Mutations in a minibinder designed against the chemotaxis protein CheW from Deferribacter

Target sequence: MALKQFVVFSLLNEKYAIDIMKVDEIIRMMEITTIPKAEYFIEGIINLRGKVIPVIDLKKKFGLEPKEYDKYTRIMVVNIRDKKIGFIVDEVDEVMRIDEDDIDSTSTFTSNINDNFIIGVAKTEKGLIVIIDIEKVVSDEETAGLDIY

Starting binder sequence: GFYEGMRIRQVDHTDEGFLLAVELFEDFEDDELYYIFTQNPEVQALLAQIIEDAGLDPDDYEPFLLFPGENVFVFLRRKQ

A model of the two together, with the target as the first chain:
């Protein structure tokens, strides 16, 4: 029985989670510099203490309804294949322990997103949480195209 | 533990690292907090003590600054 810690975040009114070991930082919104001709899910780049980091709107990547940024909007800076990528989410709710044995990896009743990055669904005391493999949200090809030197 | 204008306390400890809650009594900028937890010698000593009190080596951990909701947390992550 392995208890792992997850960063729980929200997109619209649904809860998602990623492995805290993938998260380098969670920051408040900052100025995003747009990139001409970027893919629709790429909001642009940010300058985080001198490091240029591409920023992706996770709702756009998932094909969800847009939402204007507000005071709860966060950027999760994640390390994917040795690259730092920022993911914009509507809110980061908490860090919590989730037992991997409580993750239902085969549920078809709760999947509103038909993509390979969903690990499963956990039923917790806070409700249902969709567990995401953040490394699969961005393909190897997409990751290479985000390499901003 | 206490550093000027803040209180740091351990909330959780797993094989992956230590989750610390940071209570702020003063106004801090986000970049200022980043510097404090990653480079300030007095804070580094406080973080090292937390790790050493668990019988672990501070050199195996590094801090990450998290702003979930209204709270500030630091995750002392075990180096991979």

None of the binders described here was made or assayed, and all structures and effects on binding are computed predictions.

The first step put methionine in place of the binder's Gly1, which began the first strand and had no steady contact with the target. The mutation was predicted to be neutral and was not kept. Methionine also made no steady contact, so its side chain apparently had little to offer there. Elsewhere, the binder's Gln80 lost its packing against the target's Met21.

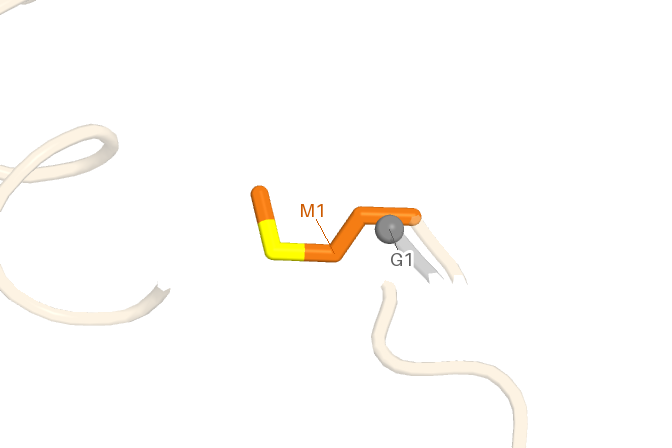
Methionine in place of binder Gly1, with no target residue near enough to draw; in the close-ups, old side chains are gray, new ones orange and target residues blue. Each close-up shows one of several predicted models, with close polar atoms joined by dashes; a bond that most other predictions lack is treated as absent in the text.

The second step placed threonine at the binder's loop residue Glu16. The glutamate had packed against the target's Lys4 and Met21, hydrogen-bonded to the backbone of Gln5, and lain near the like-charged Asp19. Predicted binding was weaker, and glutamate stayed. Threonine touched Met21 and hydrogen-bonded to Gln5, but lost the backbone bond and the Lys4 contact, while binder Gln80 again left Met21. The shorter reach probably cost more than removing the charge gained.

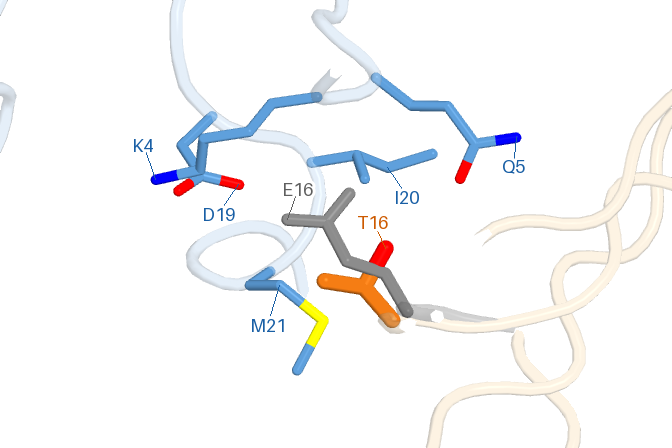
Threonine in place of binder Glu16, with target Lys4, Gln5, Asp19, Ile20 and Met21.

Next came glutamate in place of Leu66, a residue of the binder's fourth strand that lay against the target's Glu25 and Ile26. This was predicted to be highly deleterious and was discarded. The variant could not be placed on the target with confidence, so its contacts were unknown. A carboxylate would plausibly pack poorly against Ile26 and be repelled by Glu25.

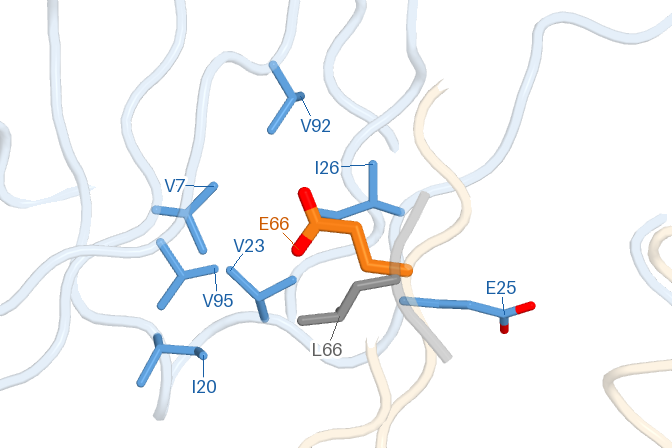
Glutamate in place of binder Leu66, overlaid on the earlier design's pose, with target residues including Val23, Glu25 and Ile26.

In the fourth step, glutamate took the place of Asp30 in the binder's first helix, where the aspartate had packed against the target's Arg28 and formed a salt bridge with it. The change was predicted to be harmless, but was not adopted. The longer side chain traded the salt bridge for packing on the target's Ile27 and a hydrogen bond to the Arg28 backbone. Binder Phe67 lost its backbone bond to target Ile26, and binder Gln80 its contact with Met21. Gains and losses may have roughly cancelled.

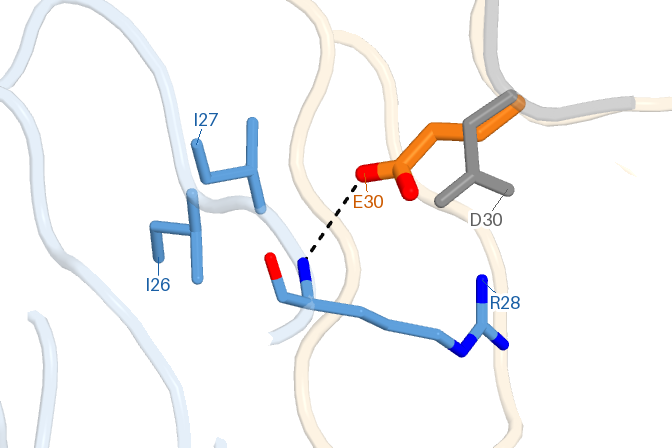
Glutamate in place of binder Asp30, with target Ile26, Ile27 and Arg28.

The fifth step tested asparagine in place of Arg77, on the binder's fifth strand. The arginine had hydrogen-bonded to the backbone of the target's Met21 and Val23, packed on Met21 and made a salt bridge with Asp24. The variant underperformed by a wide margin in silico and was dropped. No reliable binding arrangement emerged. Asparagine, being short and uncharged, probably could not replace a side chain that both lay along the surface and donated hydrogen bonds at its tip.

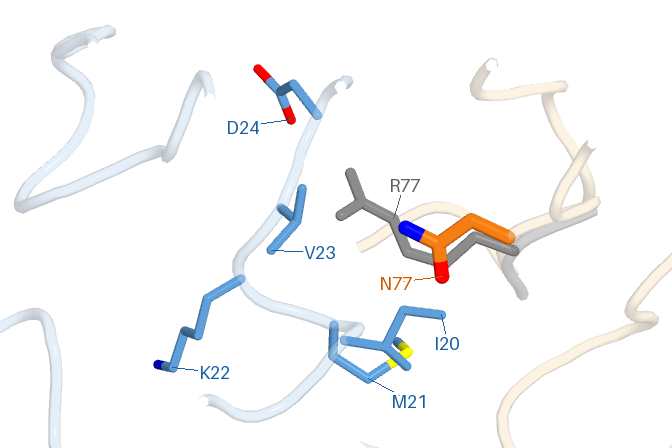
Asparagine in place of binder Arg77, with target residues Ile20 through Asp24.

Histidine was then tried in place of Phe64, on the binder's fourth strand, whose ring had rested against the target's Asp24. Predicted binding was stronger, and this variant became the best design so far. Histidine preserved the packing and added a hydrogen bond to the Asp24 backbone, although binder Arg77 lost its salt bridge to that residue. A ring able to hydrogen-bond seemed to suit this polar spot better than a purely nonpolar one.

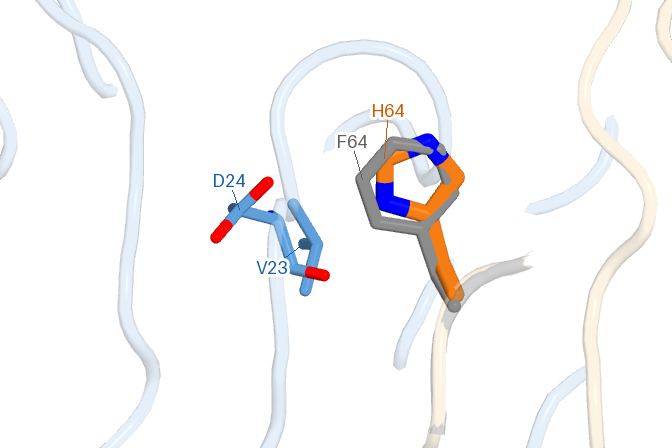
Histidine in place of binder Phe64, with target Val23 and Asp24.

The seventh step returned to glutamate in place of binder Leu66, now alongside His64. The leucine had still been packed against the target's Glu25 and Ile26. The variant was far inferior by the score, and leucine was retained. Once more the position of the binder was uncertain. The repeat supported the inference that this partly hydrophobic, partly acidic site resisted a negative charge.

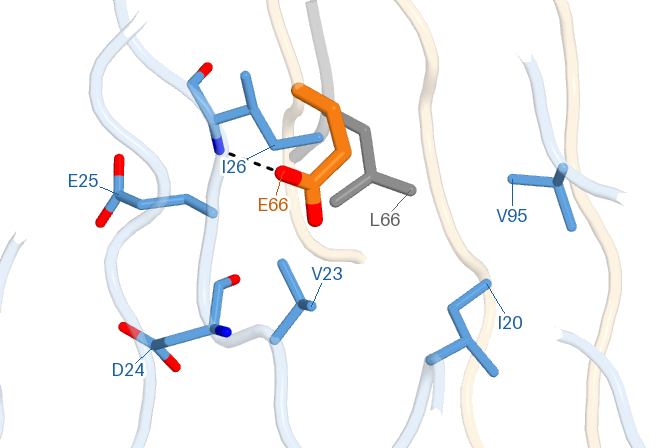
Glutamate in place of binder Leu66 in the His64 design, with target residues including Asp24, Glu25 and Ile26.

The eighth step introduced glutamate in place of Tyr34, which projected from the binder's first helix and packed on the target's loop residue Arg49. The mutation was predicted to be very harmful and was rejected. The modelled complex was too uncertain to yield contacts. Although glutamate could in principle pair with arginine, it lacked the broad face of a ring, and the target's nearby Glu25 may have repelled it.

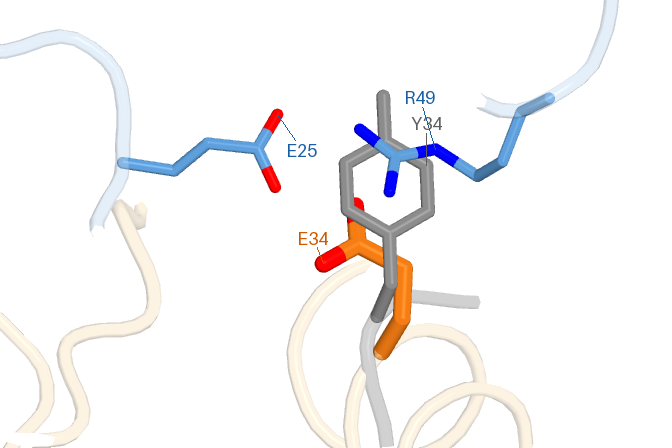
Glutamate in place of binder Tyr34, with target Glu25 and Arg49.

The ninth step put aspartate in place of Glu70, a binder loop residue with no steady target contact. The variant outperformed the best design so far in silico and replaced it, carrying His64 and Asp70 forward. The aspartate only grazed the target's Tyr72, too little to explain the gain. A shorter side chain might have helped to settle the loop.

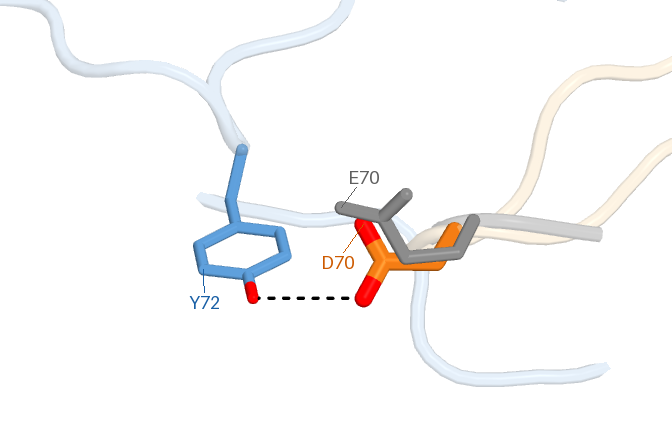
Aspartate in place of binder Glu70, with target Tyr72.

Glutamine in place of Leu19 followed. This leucine, on the binder's third strand, had packed against the target's Val95. Predicted binding was much weaker, so the mutation was set aside. The variant found no dependable position on the target. The likely cause was the exchange of a well-fitted hydrophobic side chain for a polar amide, to which valine's side chain could offer no hydrogen bond.

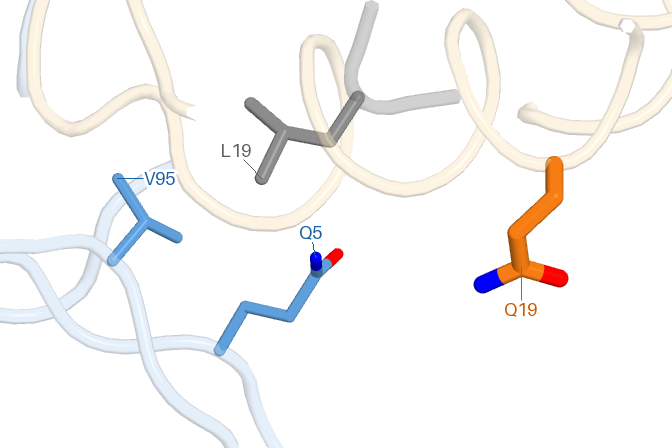
Glutamine in place of binder Leu19, overlaid on the earlier design's pose, with target Gln5 and Val95.

The eleventh step put glutamine in place of binder Glu16, which had touched the target's Lys4 and Met21 and bonded to the Gln5 backbone while sitting close to Asp19. The effect was predicted to be neutral, and the best design so far was unchanged. Glutamine kept those contacts and turned the like-charge encounter with Asp19 into a hydrogen bond, though binder Phe75 lost its packing on Met21. Taken with the threonine result, this suggested that length mattered more than charge here.

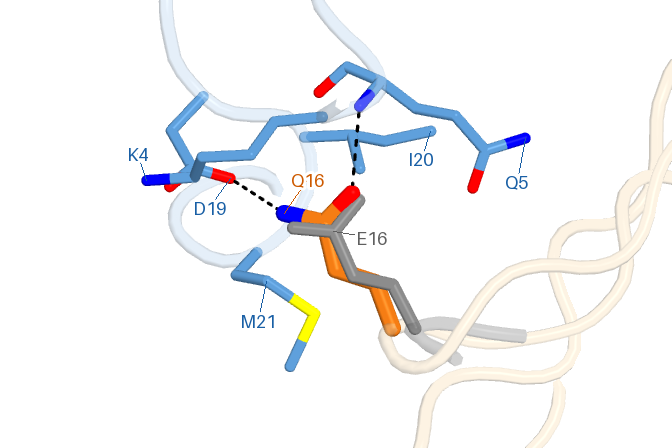
Glutamine in place of binder Glu16, with target Lys4, Gln5, Asp19, Ile20 and Met21.

The twelfth step examined tryptophan in place of Phe67, on the binder's fourth strand. The phenylalanine had packed on the target's Arg28, while its backbone hydrogen-bonded to Arg74 and to the backbone of Ile26. The variant was inferior by the score and was not carried forward. Tryptophan packed on Ile26 and Arg28 and kept the Arg74 bond, but the backbone pairing with Ile26 disappeared. Binder Asp30 and Leu66 also lost their packing on target Arg28 and Glu25, respectively. The larger ring may have crowded the junction between the strands.

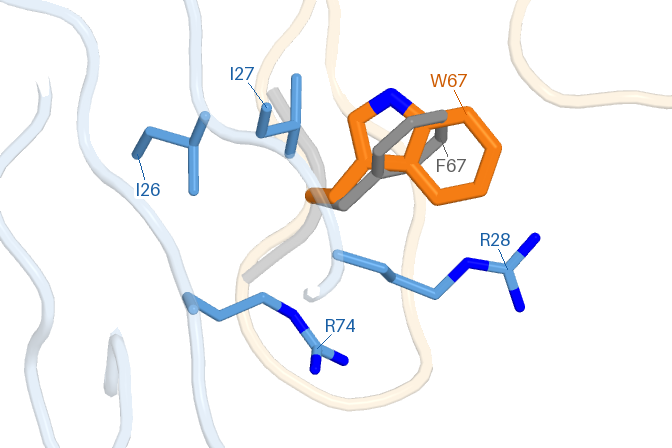
Tryptophan in place of binder Phe67, with target Ile26, Ile27, Arg28 and Arg74.

Isoleucine was next placed at the binder's Pro68, which lay at the end of the same strand against the target's Val92. The mutation was predicted to be beneficial, and it joined His64 and Asp70 in the best design so far. Isoleucine touched both Val92 and Ile26 of the target, and the neighbouring binder Phe67 gained packing on Ile26. A branched hydrophobic residue, well suited to strands, probably covered this nonpolar patch more fully than proline had.

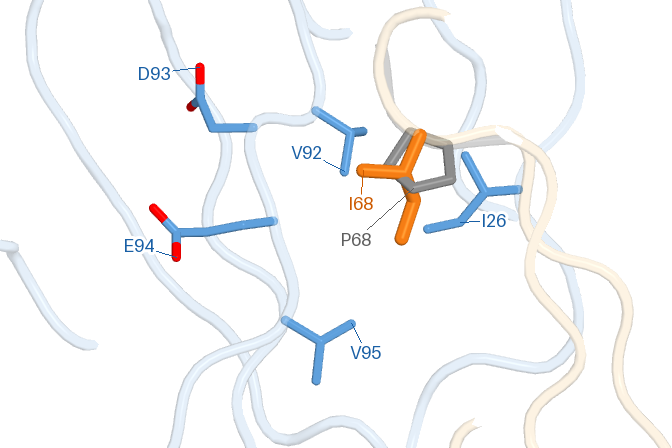
Isoleucine in place of binder Pro68, with target Ile26 and residues Val92 through Val95.

The fourteenth step used tyrosine in place of His13, on the binder's second strand, which had made only glancing contact with the target's Arg97. Predicted binding was essentially unchanged, and histidine remained. The tyrosine residue hydrogen-bonded to Arg97 through its backbone, so the new ring itself appeared to add little to the interface.

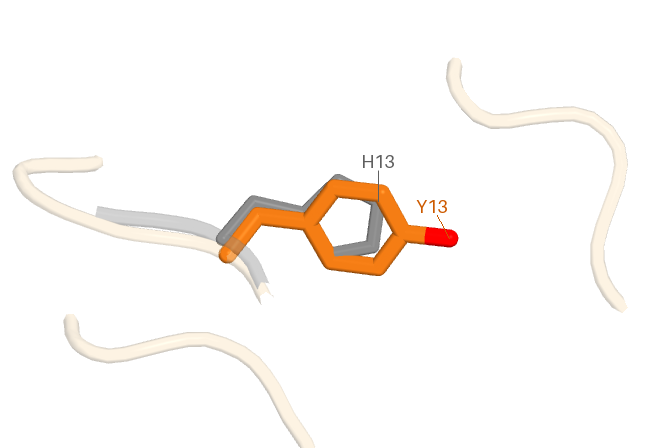
Tyrosine in place of binder His13, with no target residue near enough to draw.

The fifteenth step put asparagine in place of binder Tyr34, which by then packed on both Glu25 and Arg49 of the target. The variant underperformed in silico and was not kept. Asparagine touched Arg49 and hydrogen-bonded to it, but did not reach Glu25. Binder Tyr35 lost its packing on Arg49, while binder Arg77 regained its salt bridge with target Asp24. As with glutamate, a smaller polar group seemed a poor substitute for the aromatic surface.

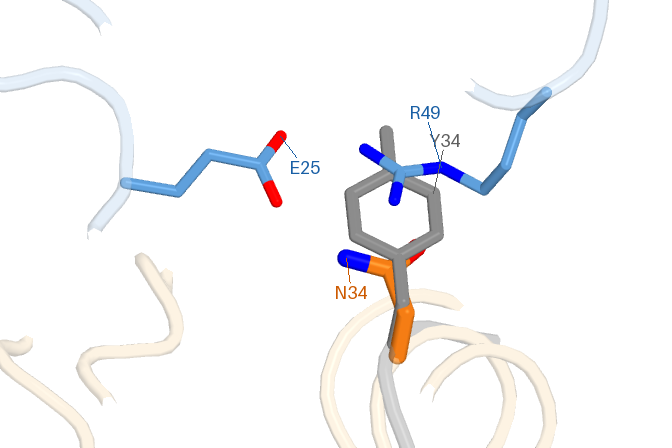
Asparagine in place of binder Tyr34, with target Glu25 and Arg49.

Isoleucine was then tested in place of binder Leu19, the residue packed against the target's Val95. This was predicted to be harmful, and leucine stayed. Isoleucine merely brushed the target's Gln5, Ile20 and Val95. Binder Glu16 lost its packing on target Lys4, and binder Asp70 lost a hydrogen bond that it had by then formed with target Tyr72. Hydrophobicity alone was apparently insufficient, since branching nearer the backbone seemed to spoil the fit.

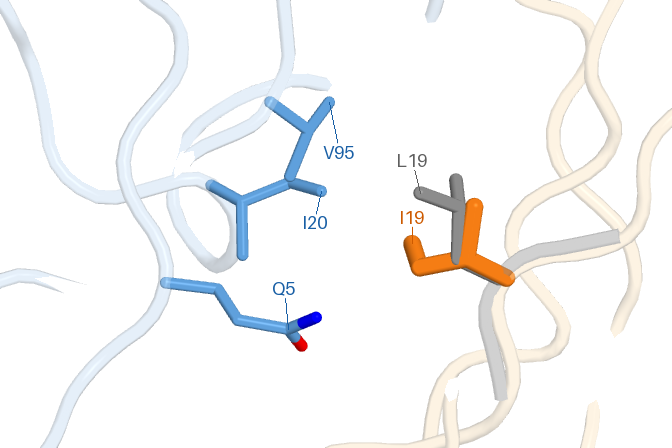
Isoleucine in place of binder Leu19, with target Gln5, Ile20 and Val95.

The seventeenth step revisited methionine in place of binder Gly1, which still had no steady target contact. The mutation was again predicted to be neutral and was left out. Methionine stayed clear of the target, consistent with a terminus outside the interface, and added packing between binder Asp12 and target Arg97 brought no evident benefit.

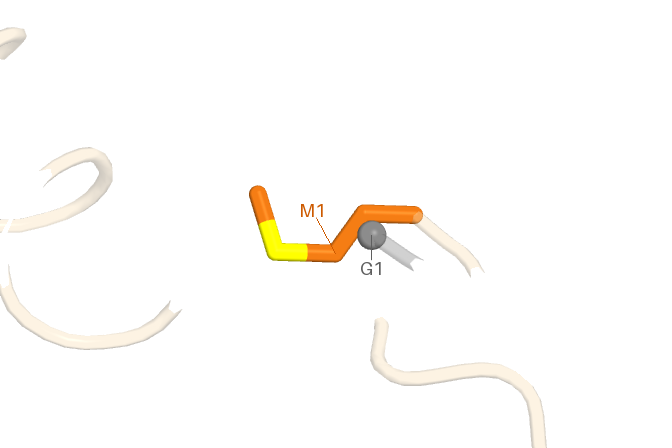
Methionine in place of binder Gly1 in the later design, with no target residue near enough to draw.

The best design overall carried histidine in place of Phe64, isoleucine in place of Pro68 and aspartate in place of Glu70. Its predicted binding was much stronger than that of the starting design, and its interface was modelled with confidence.

Final binder sequence: GFYEGMRIRQVDHTDEGFLLAVELFEDFEDDELYYIFTQNPEVQALLAQIIEDAGLDPDDYEPHLLFIGDNVFVFLRRKQ

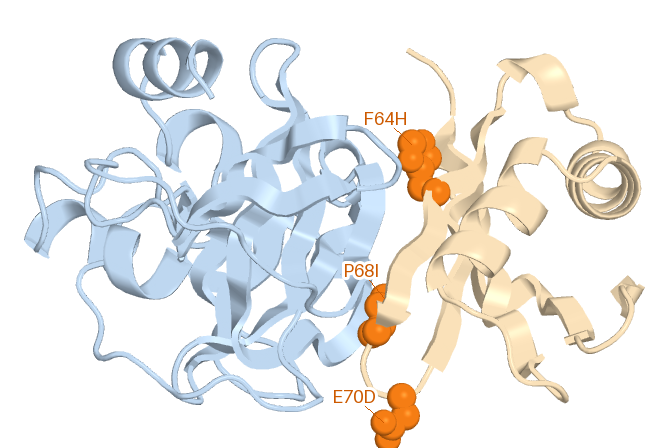
The whole final complex, with the target in pale blue, the binder in pale orange and the side chains that differ from the start as orange spheres.

Overall, the predictions favored a binder whose fourth strand and following loop paired with the target's backbone, through binder Leu65 and Phe67 at target Ile26 and binder Gly69 at target Val92. Hydrophobic side chains of the right shape supported this pairing: leucine at binder position 66, phenylalanine at 67 and isoleucine at 68 around target Ile26 and Val92, and leucine at 19 against target Val95.

Around that core, the predictions favored histidine at binder position 64 beside target Asp24, arginine at 77 reaching the backbone of target Met21 and Val23, tyrosine at 34 against target Arg49, and aspartate at 70 near target Tyr72. Binder position 16 suited a long polar side chain, either glutamate or glutamine, and position 30 accepted either acidic residue. Binder Asp12, Thr14, Asp31, Tyr35 and Phe75 also contacted the target, but were never varied.

The changes to avoid, by these predictions, were negative charge at binder positions 34 and 66, shorter side chains at 16, 34 and 77, a bulkier ring at 67, and either polarity or branching near the backbone at 19.